# An antibody Fv against a class IV adenylate cyclase

The Fv covered a surface made of a helix, neighbouring strands and loops on a class IV adenylate cyclase from Acidobacteriota, possibly one domain of the enzyme. Every structure and binding outcome here was computed, and none was measured.

Target: MNDWLEIEKKYRLDARKYREVLSTLFELKAEFIGEDFEENKLFTNDYLTEKRAVLRLRKTTKGGFLTYKCRIQNNIGIKQQIEYETEVSDPAATEKIIENIGLKLRIIYEKRRKTWKLRNAEIVLDELPFGFFMEIEGSINAISEVEALLGADEYPVEHETYPNLTLRYGKENQGVIEARF

Starting Fv: VH: EVQLQESGPSLVKPSQTLSLTCSVTGDTRYGGFESWIRKFPGNKLEYMGYIFSNGEKDYHPSLKSRISITRDTSKNQHYLQLSSVTTEDTATYYCANDEVKYWGEGTLVTVSA VL: DIVLTQSPATLSVTPGDSVSLSCRASQSVKMNLHWYQQKSHESPRLLIKYASMLESGIPSRFSGSGSGTDFTLSINSVETEDFGMYFCQQSKGDADTFGGGTKLEIK

Backbone model:
């Protein structure tokens, strides 16, 4: 598997489906990896926009991460993207560096994420201010297998990224679109 | 780190509306689900309902006709209104968040003529 | 509504004893059963979700088991801080419900 290639499928959940997936993951004895809170800041300029790419600074309780993502394709709700990510020891300093090379903060979103492993796939349950989501990440075959095990083939598929959903549902604050709890 | 505190009247007359406020301070990362639970004399707990940050609500069916849970995220508060109260609504009322993981201290509300 | 019946109503023990508290549902809730502790003059505290998932920060002497209609909360070697009320809660039905509680008290 290529470390820079991400393949995932995202689903919209309501509160009932969220509870059902949690219960099913436990019934299936999925391995719980952990949970965390994330603050995600997205920075843009004309270059990144033209490439359909994002630069993200993520702050968690366990550290900071700087990520470049560029979409490759989205077939039947299965997203494939190039991802380069590295840990940063000082997110505040990293943010200053980004701003001083001409990128502008555009989008902030927060989420709470629970992570499991099941059958060669990673499953996450995401709670954002505007809704609940599940993502299954792995090979296309692993995604299909886990989708079937969870009974999620009938769930609404979410084709948009969290930054784009934040643009839709977030609140403007001084030129930045935010979705915060 | 997160602290929840109920506030409102401790005595309400029958037929009136009970109004309570839950104020959240400290770590706001546990927001999202905001709920109310009450404990009756004799140690019976009742889950009254929730509001989620996207506006989704769910109420206990026995309370649907007279309950309202609302929130003001700018103040980090959420609210309970229970109309047409009777003495059977006498209970300690708790607010909670993070799927009933973190609880307020509770406030005793007595409904008496 | 799904009725949760907890037994015994009261359990008197000496610190160091190991105990089991029962919760029985009137119909299957699968794994959708959760356990709370409430000590005197305190608010309830979540101990276990989904029958057996121990919450972060809860001592490992607590454990949960069961599925469907029969559930057990076990405390291995009770400590003095464990005395109080224990409630089960189900989240499968159209309305979430709680059991009537078990009081764990010092002998």
């Amino acid at each position: 598997m290529n470390d820079w290639l991400e393949i995932e499928k995202k689903y919209r959940l309501d509160a009932r489906k969220y509870r059902e997936v949690l219960s099913t993951l436990f019934e299936l004895k999925a391995e719980f990896i952990g949970e965390d809170f994330e603050e995600n800041k997205l920075f843009t300029n004309d270059y990144l926009t033209e490439k359909r790419a994002v630069l993200r600074l993520r702050k968690t309780t366990k550290g900071g991460f700087l990520t470049y993502k560029c979409r490759i394709q989205n077939n039947i709700g299965i997203k494939q993207q190039i991802e380069y990510e590295t840990e940063v020891s000082d997110p505040a300093a990293t943010e200053k560096i980004i701003e001083n090379i001409g990128l502008k903060l555009r989008i902030i979103y927060e989420k709470r994420r629970k992570t499991w492993k099941l059958r060669n796939a990673e499953i996450v349950l995401d709670e954002l201010p505007f809704g609940f989501f599940m993502e299954i990440e792995g090979s296309i075959n692993a995604i299909s297998e886990v989708e079937a095990l969870l009974g999620a083939d009938e769930y609404p598929v979410e084709h948009e990224t969290y930054p784009n959903l934040t643009l839709r549902y977030g609140k403007e604050n001084q030129g930045v679109i935010e979705a915060r709890f | 780190e997160v602290q929840l505190q109920e506030s409102g009247p401790s005595l309400v007359k029958p037929s009136q509306t009970l109004s309570l406020t839950c104020s959240v301070t400290g770590d706001t990362r546990y927001g999202g689900f905001e709920s109310w639970i009450r404990k009756f004399p004799g140690n019976k707990l009742e889950y009254m309902g929730y509001i989620f940050s996207n506006g989704e609500k769910d109420y206990h069916p026995s309370l649907k006709s007279r309950i309202s849970i609302t929130r003001d995220t700018s103040k980090n508060q959420h609210y309970l209104q229970l109309s047409s109260v009777t003495t059977e609504d006498t209970a300690t009322y708790y607010c909670a968040n993070d799927e009933v993981k973190y609880w307020g201290e509770g406030t005793l509300v007595t409904v008496s003529a | 509504d799904i009725v949760l019946t907890q037994s015994p109503a009261t359990l008197s023990v000496t610190p160091g004893d190991s105990v089991s508290l029962s919760c029985r549902a009137s119909q299957s809730v699968k794994m959708n059963l959760h356990w709370y502790q409430q000590k005197s003059h305190e608010s309830p505290r979540l101990l276990i979700k989904y029958a057996s998932m121990l919450e972060s920060g809860i001592p490992s002497r607590f454990s949960g088991s069961g599925s469907g209609t029969d559930f057990t909360l076990s405390i291995n070697s009770v400590e003095t801080e464990d005395f109080g009320m224990y409630f089960c809660q189900q989240s499968k039905g159209d309305a979430d419900t709680f059991g009537g509680g078990t009081k764990l008290e010092i002998k």

Binder residues are marked HC (heavy chain) or LC (light chain), and unmarked residues belong to the target. Numbering is sequential along each chain. Each design was compared with the parent sequence, the best one so far.

## The heavy-chain loops and the target's strands

Here HC Y30->F/G32->S/F52->Y with LC D96->F raised predicted binding. HC Y30 had only grazed R112, whereas phenylalanine packed against E35, D36, F37 and T61. HC S32 made little contact, and the new hydroxyl of HC Y52 hydrogen-bonded to R19. LC F96 lay against R19, replacing a salt bridge. Added packing may have outweighed lost charge pairs, but the pose also shifted, so no single mutation could be credited. This design became the parent sequence.

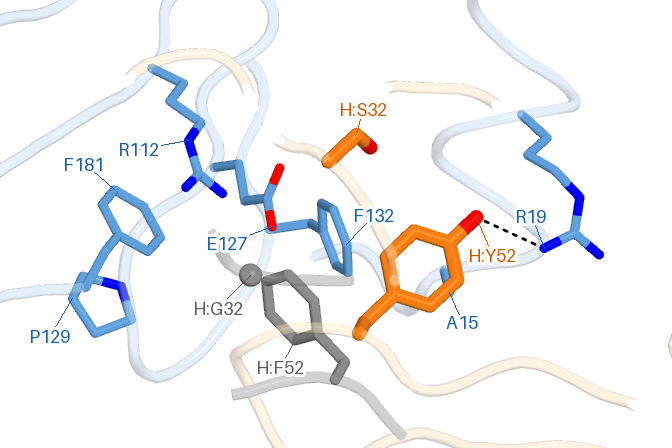
HC F52->Y and G32->S near target A15, R19, R112 and F132, with old side chains gray, new ones orange and target residues blue. These views use one predicted model apiece and draw its polar contacts as dashes; the description keeps to bonds found in a majority of the models.

Following HC Y52->L/S53->L with LC Y50->F/F96->L, the complex was predicted to be far less stable. No reliable pose emerged. The parent's hydrogen bonds from HC Y52 to R19 and HC S53 to R112 relied on hydroxyls that leucine lacks, but the cause could not be located.

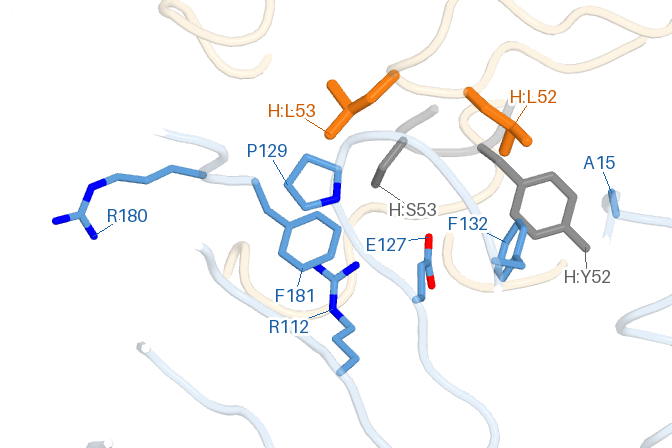
HC S53->L and Y52->L near target R112, E127, F132 and F181.

With the parent sequence as the baseline, HC T28->Y/S32->L/S53->A with LC Y50->D sharply lowered predicted affinity. The Fv could not be placed with confidence. Alanine removed the HC S53 hydroxyl, and aspartate put a charge where LC Y50 had covered the hydrophobic L22 and F26. Either could have been costly.

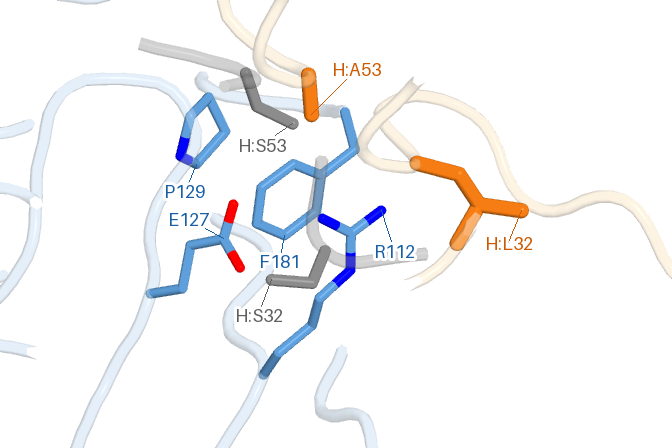
HC S53->A and S32->L, overlaid on the parent's pose, near target R112, E127 and F181.

## CDR-H2 and the loop around P129

In the HC G31->I/N54->H with LC M31->I/N32->D variant, modelled binding was stronger than in the parent sequence. HC N54 had rested on F130 and G131. Histidine also reached P129 and F132 and hydrogen-bonded to E127, as suits a ring that is both flat and polar. LC I31 packed against F26 and E27, LC D32 kept the hydrogen bond to S23, and HC I31 only brushed R112. All four mutations were carried forward, their separate contributions unknown.

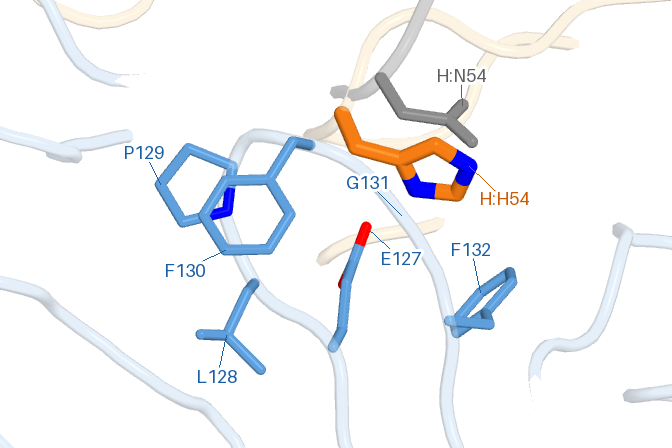
HC N54->H beside the target stretch from E127 to F132.

Here HC F30->L/Y50->F/Y52->H/S53->R lowered predicted binding. HC L30 still packed on the E35–F37 strand. However, HC F50 and HC H52 no longer hydrogen-bonded to R19, and HC R53 lost the serine's bond to R112. These polar losses, along with a positive charge introduced near R112, offered a plausible explanation.

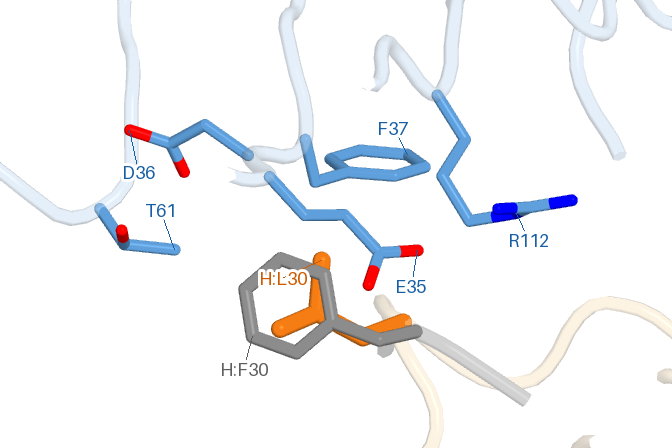
HC F30->L near target E35, D36, F37, T61 and R112.

Following HC F30->H/Y52->H/S53->R with LC F96->G, the modelled complex was much less stable. Its pose was too uncertain to read. The design shared two mutations with the previous one, and also put a more polar ring at HC 30 and removed the side chain that had covered R19 from LC 96. Lost packing may have deepened the drop.

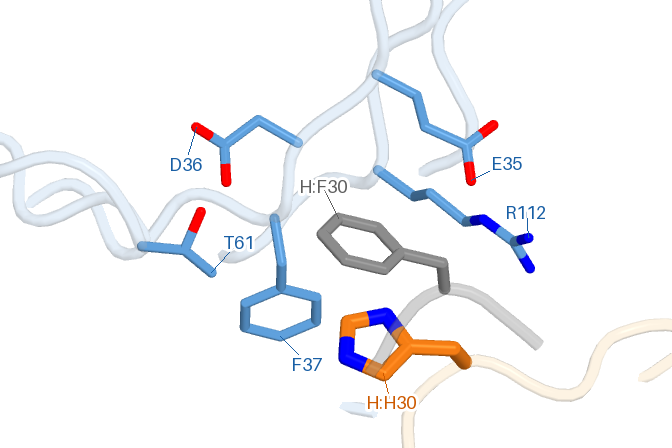
HC F30->H near target E35, D36, F37 and T61.

Against the parent sequence, HC Y52->T alone raised predicted affinity. Threonine kept the contact with F132 but gave up A15 and the hydrogen bond to R19, and HC Y50 lost its bond to R19 too. In exchange, HC S32 reached F132, and HC F33 settled against A15 and Y18. The shorter side chain probably made room for them, and those R19 bonds appeared dispensable in this setting. The mutation was carried forward.

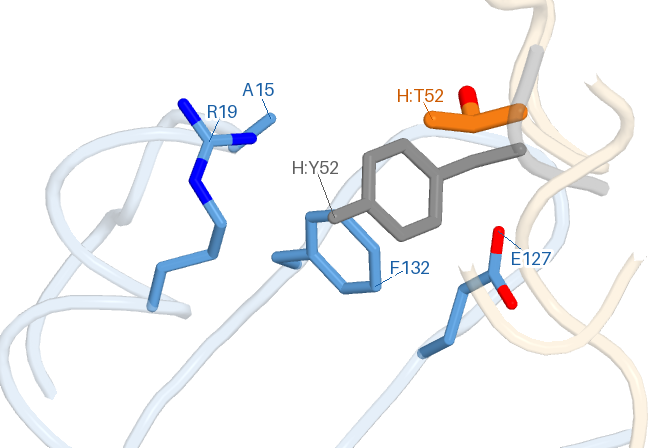
HC Y52->T near target A15, R19, E127 and F132.

In the HC S53->Y/H54->L with LC I31->N/Y50->Q variant, predicted binding was far weaker than in the parent sequence. HC Y53 reached P129 and the backbone of R180 but lost the hydrogen bonds to R112 and E127. HC L54 retained only F130. On the helix, LC N31 lost F26 and LC Q50 lost S23. Making CDR-H2 greasier and the light chain more polar seemed to loosen both sides.

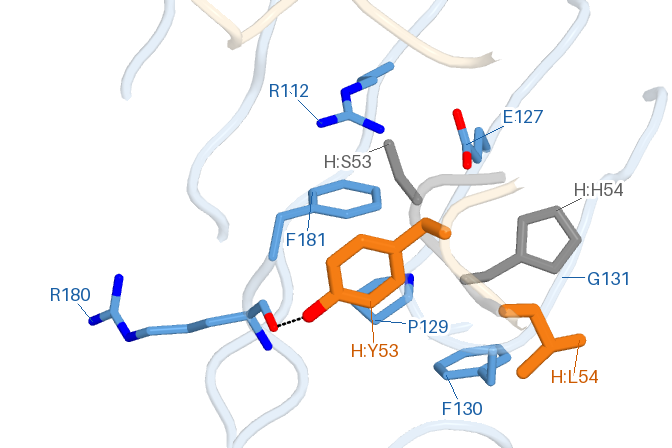
HC H54->L and S53->Y near target R112, E127, F130 and F181.

## The light chain and the helix

Here LC S91->D left predicted binding about steady. Like serine, aspartate hardly touched R19, so the added charge found no salt bridge. Contacts elsewhere were both gained and lost, and the parent sequence was retained.

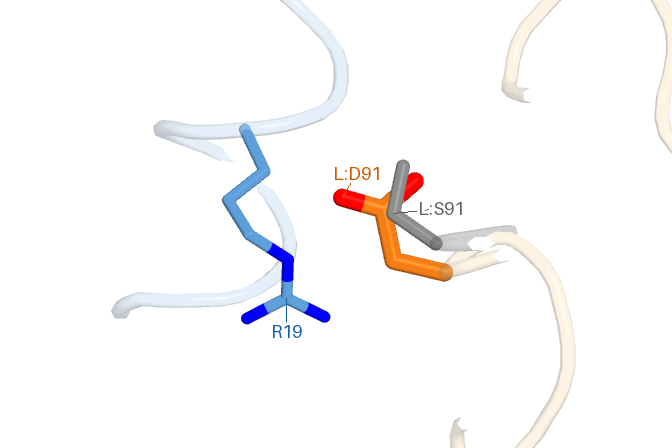
LC S91->D near target R19.

Following HC F33->Y/T52->Y with LC Y50->W/D94->G, the complex was computed to be less stable. LC W50 added L22 to its helix contacts, but LC G94 lost the salt bridge to R16. HC Y52 regained its bond to R19, while HC Y33 had no lasting contact and HC S32 left F132. This fitted the idea that tyrosine at HC 52 crowded out its neighbours, though the other mutations may have contributed.

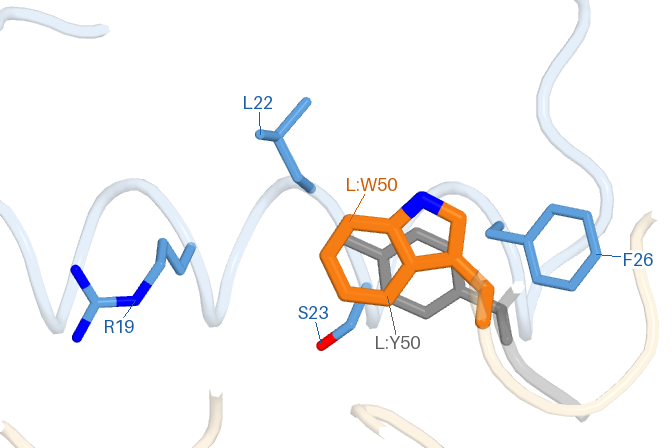
LC Y50->W near target R19, L22, S23 and F26.

## Loop contacts across both chains

Relative to the parent sequence, HC I31->L/E34->L/H54->N with LC A95->P kept predicted affinity near baseline. HC L31 preserved a backbone hydrogen bond to R112, which the parent's isoleucine also made. HC 34 and LC 95 had no steady target contact before or after. HC N54 lost the bonds to E127 and much packing, while HC D58 gained a salt bridge to R16. That may have compensated, or histidine mattered less than its contacts suggested. The design was not adopted.

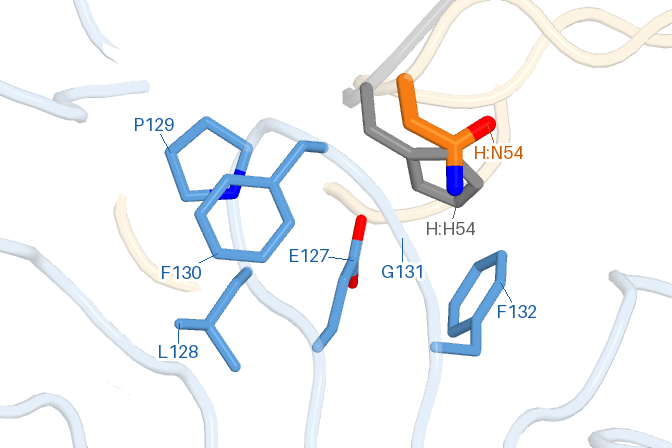
HC H54->N beside the target stretch from E127 to F132.

In the LC D94->E variant, modelled binding was about as strong as in the parent sequence. The longer acid lost the salt bridge and only skimmed R16, suggesting that this pair contributed little. Aspartate stayed.

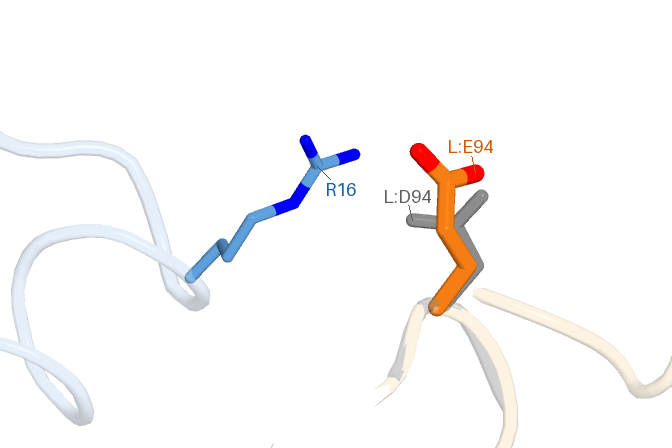
LC D94->E near target R16.

Here HC F30->V/E99->K with LC K30->F/G93->S greatly lowered predicted binding. No dependable pose was found. Valine shortened the side chain facing E35 and D36, lysine reversed the charge lying against R19, and LC F30 could not form the parent's salt bridge to E27. Repulsion from R19 was one possible cause.

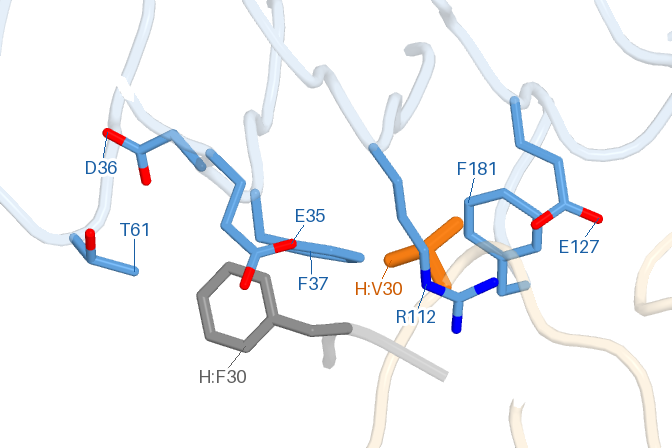
HC F30->V, overlaid on the parent's pose, near target E35, D36 and F37.

Following HC F30->L alone, the predicted complex was about equally stable. Leucine kept E35 and D36 and also touched F37, so an aromatic ring seemed unnecessary. This suggested that the earlier loss with HC L30 came from its accompanying mutations, although the parent had since changed. Phenylalanine was retained.

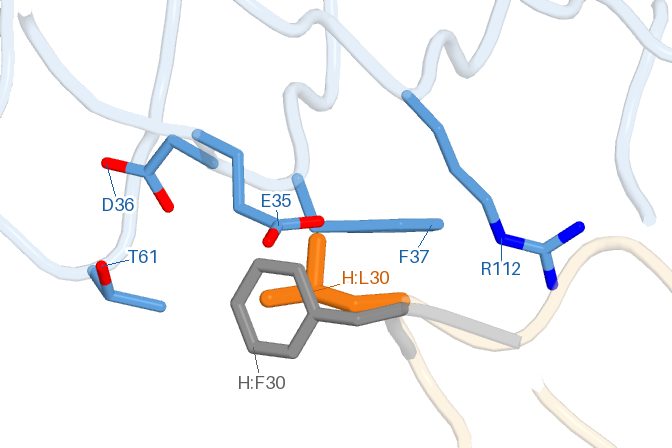
HC F30->L near target E35, D36, F37 and T61.

## The whole interface

The best design carried HC Y30->F/G31->I/G32->S/F52->T/N54->H and LC M31->I/N32->D/D96->F. It was predicted to bind far better than the starting Fv, with a confidently modelled interface.

Final Fv: VH: EVQLQESGPSLVKPSQTLSLTCSVTGDTRFISFESWIRKFPGNKLEYMGYITSHGEKDYHPSLKSRISITRDTSKNQHYLQLSSVTTEDTATYYCANDEVKYWGEGTLVTVSA VL: DIVLTQSPATLSVTPGDSVSLSCRASQSVKIDLHWYQQKSHESPRLLIKYASMLESGIPSRFSGSGSGTDFTLSINSVETEDFGMYFCQQSKGDAFTFGGGTKLEIK

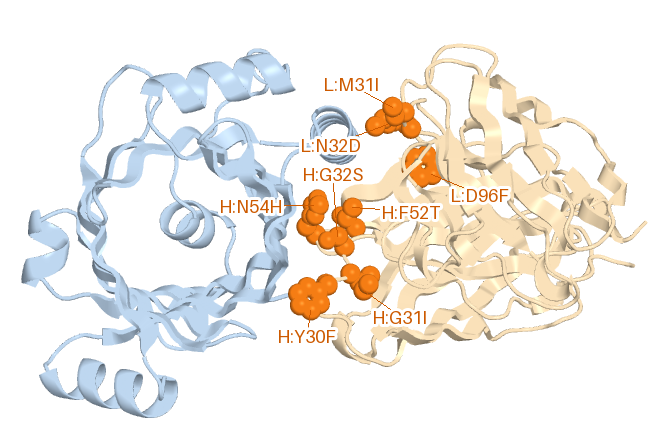
The final complex, with the target pale blue, the binder pale orange and side chains that differ from the start as orange spheres.

On the strands, the predictions favored phenylalanine or leucine at HC 30, against E35 and D36. Near F132 they favored threonine over tyrosine at HC 52, apparently leaving space for HC S32 and for HC F33 to reach A15 and Y18. This was the only gain traced to one mutation.

They also favored small, polar HC S53 between R112 and E127: every design that replaced it fared worse, though always with other mutations present. HC H54 made extensive contact with the loop around P129, but asparagine was tolerated in one combination.

Along the helix, the favored designs covered F26 with hydrophobic LC I31, Y50 and M53, bonded LC D32 to S23, paired LC K30 with E27, and flanked R19 with LC F96 and HC E99. An acid added at LC 91 or lengthened at LC 94 brought no predicted gain. On the weaker evidence of combined mutations, the predictions argued against bulk at HC 53, polar replacements facing F26, and positive charge beside R19 or R112.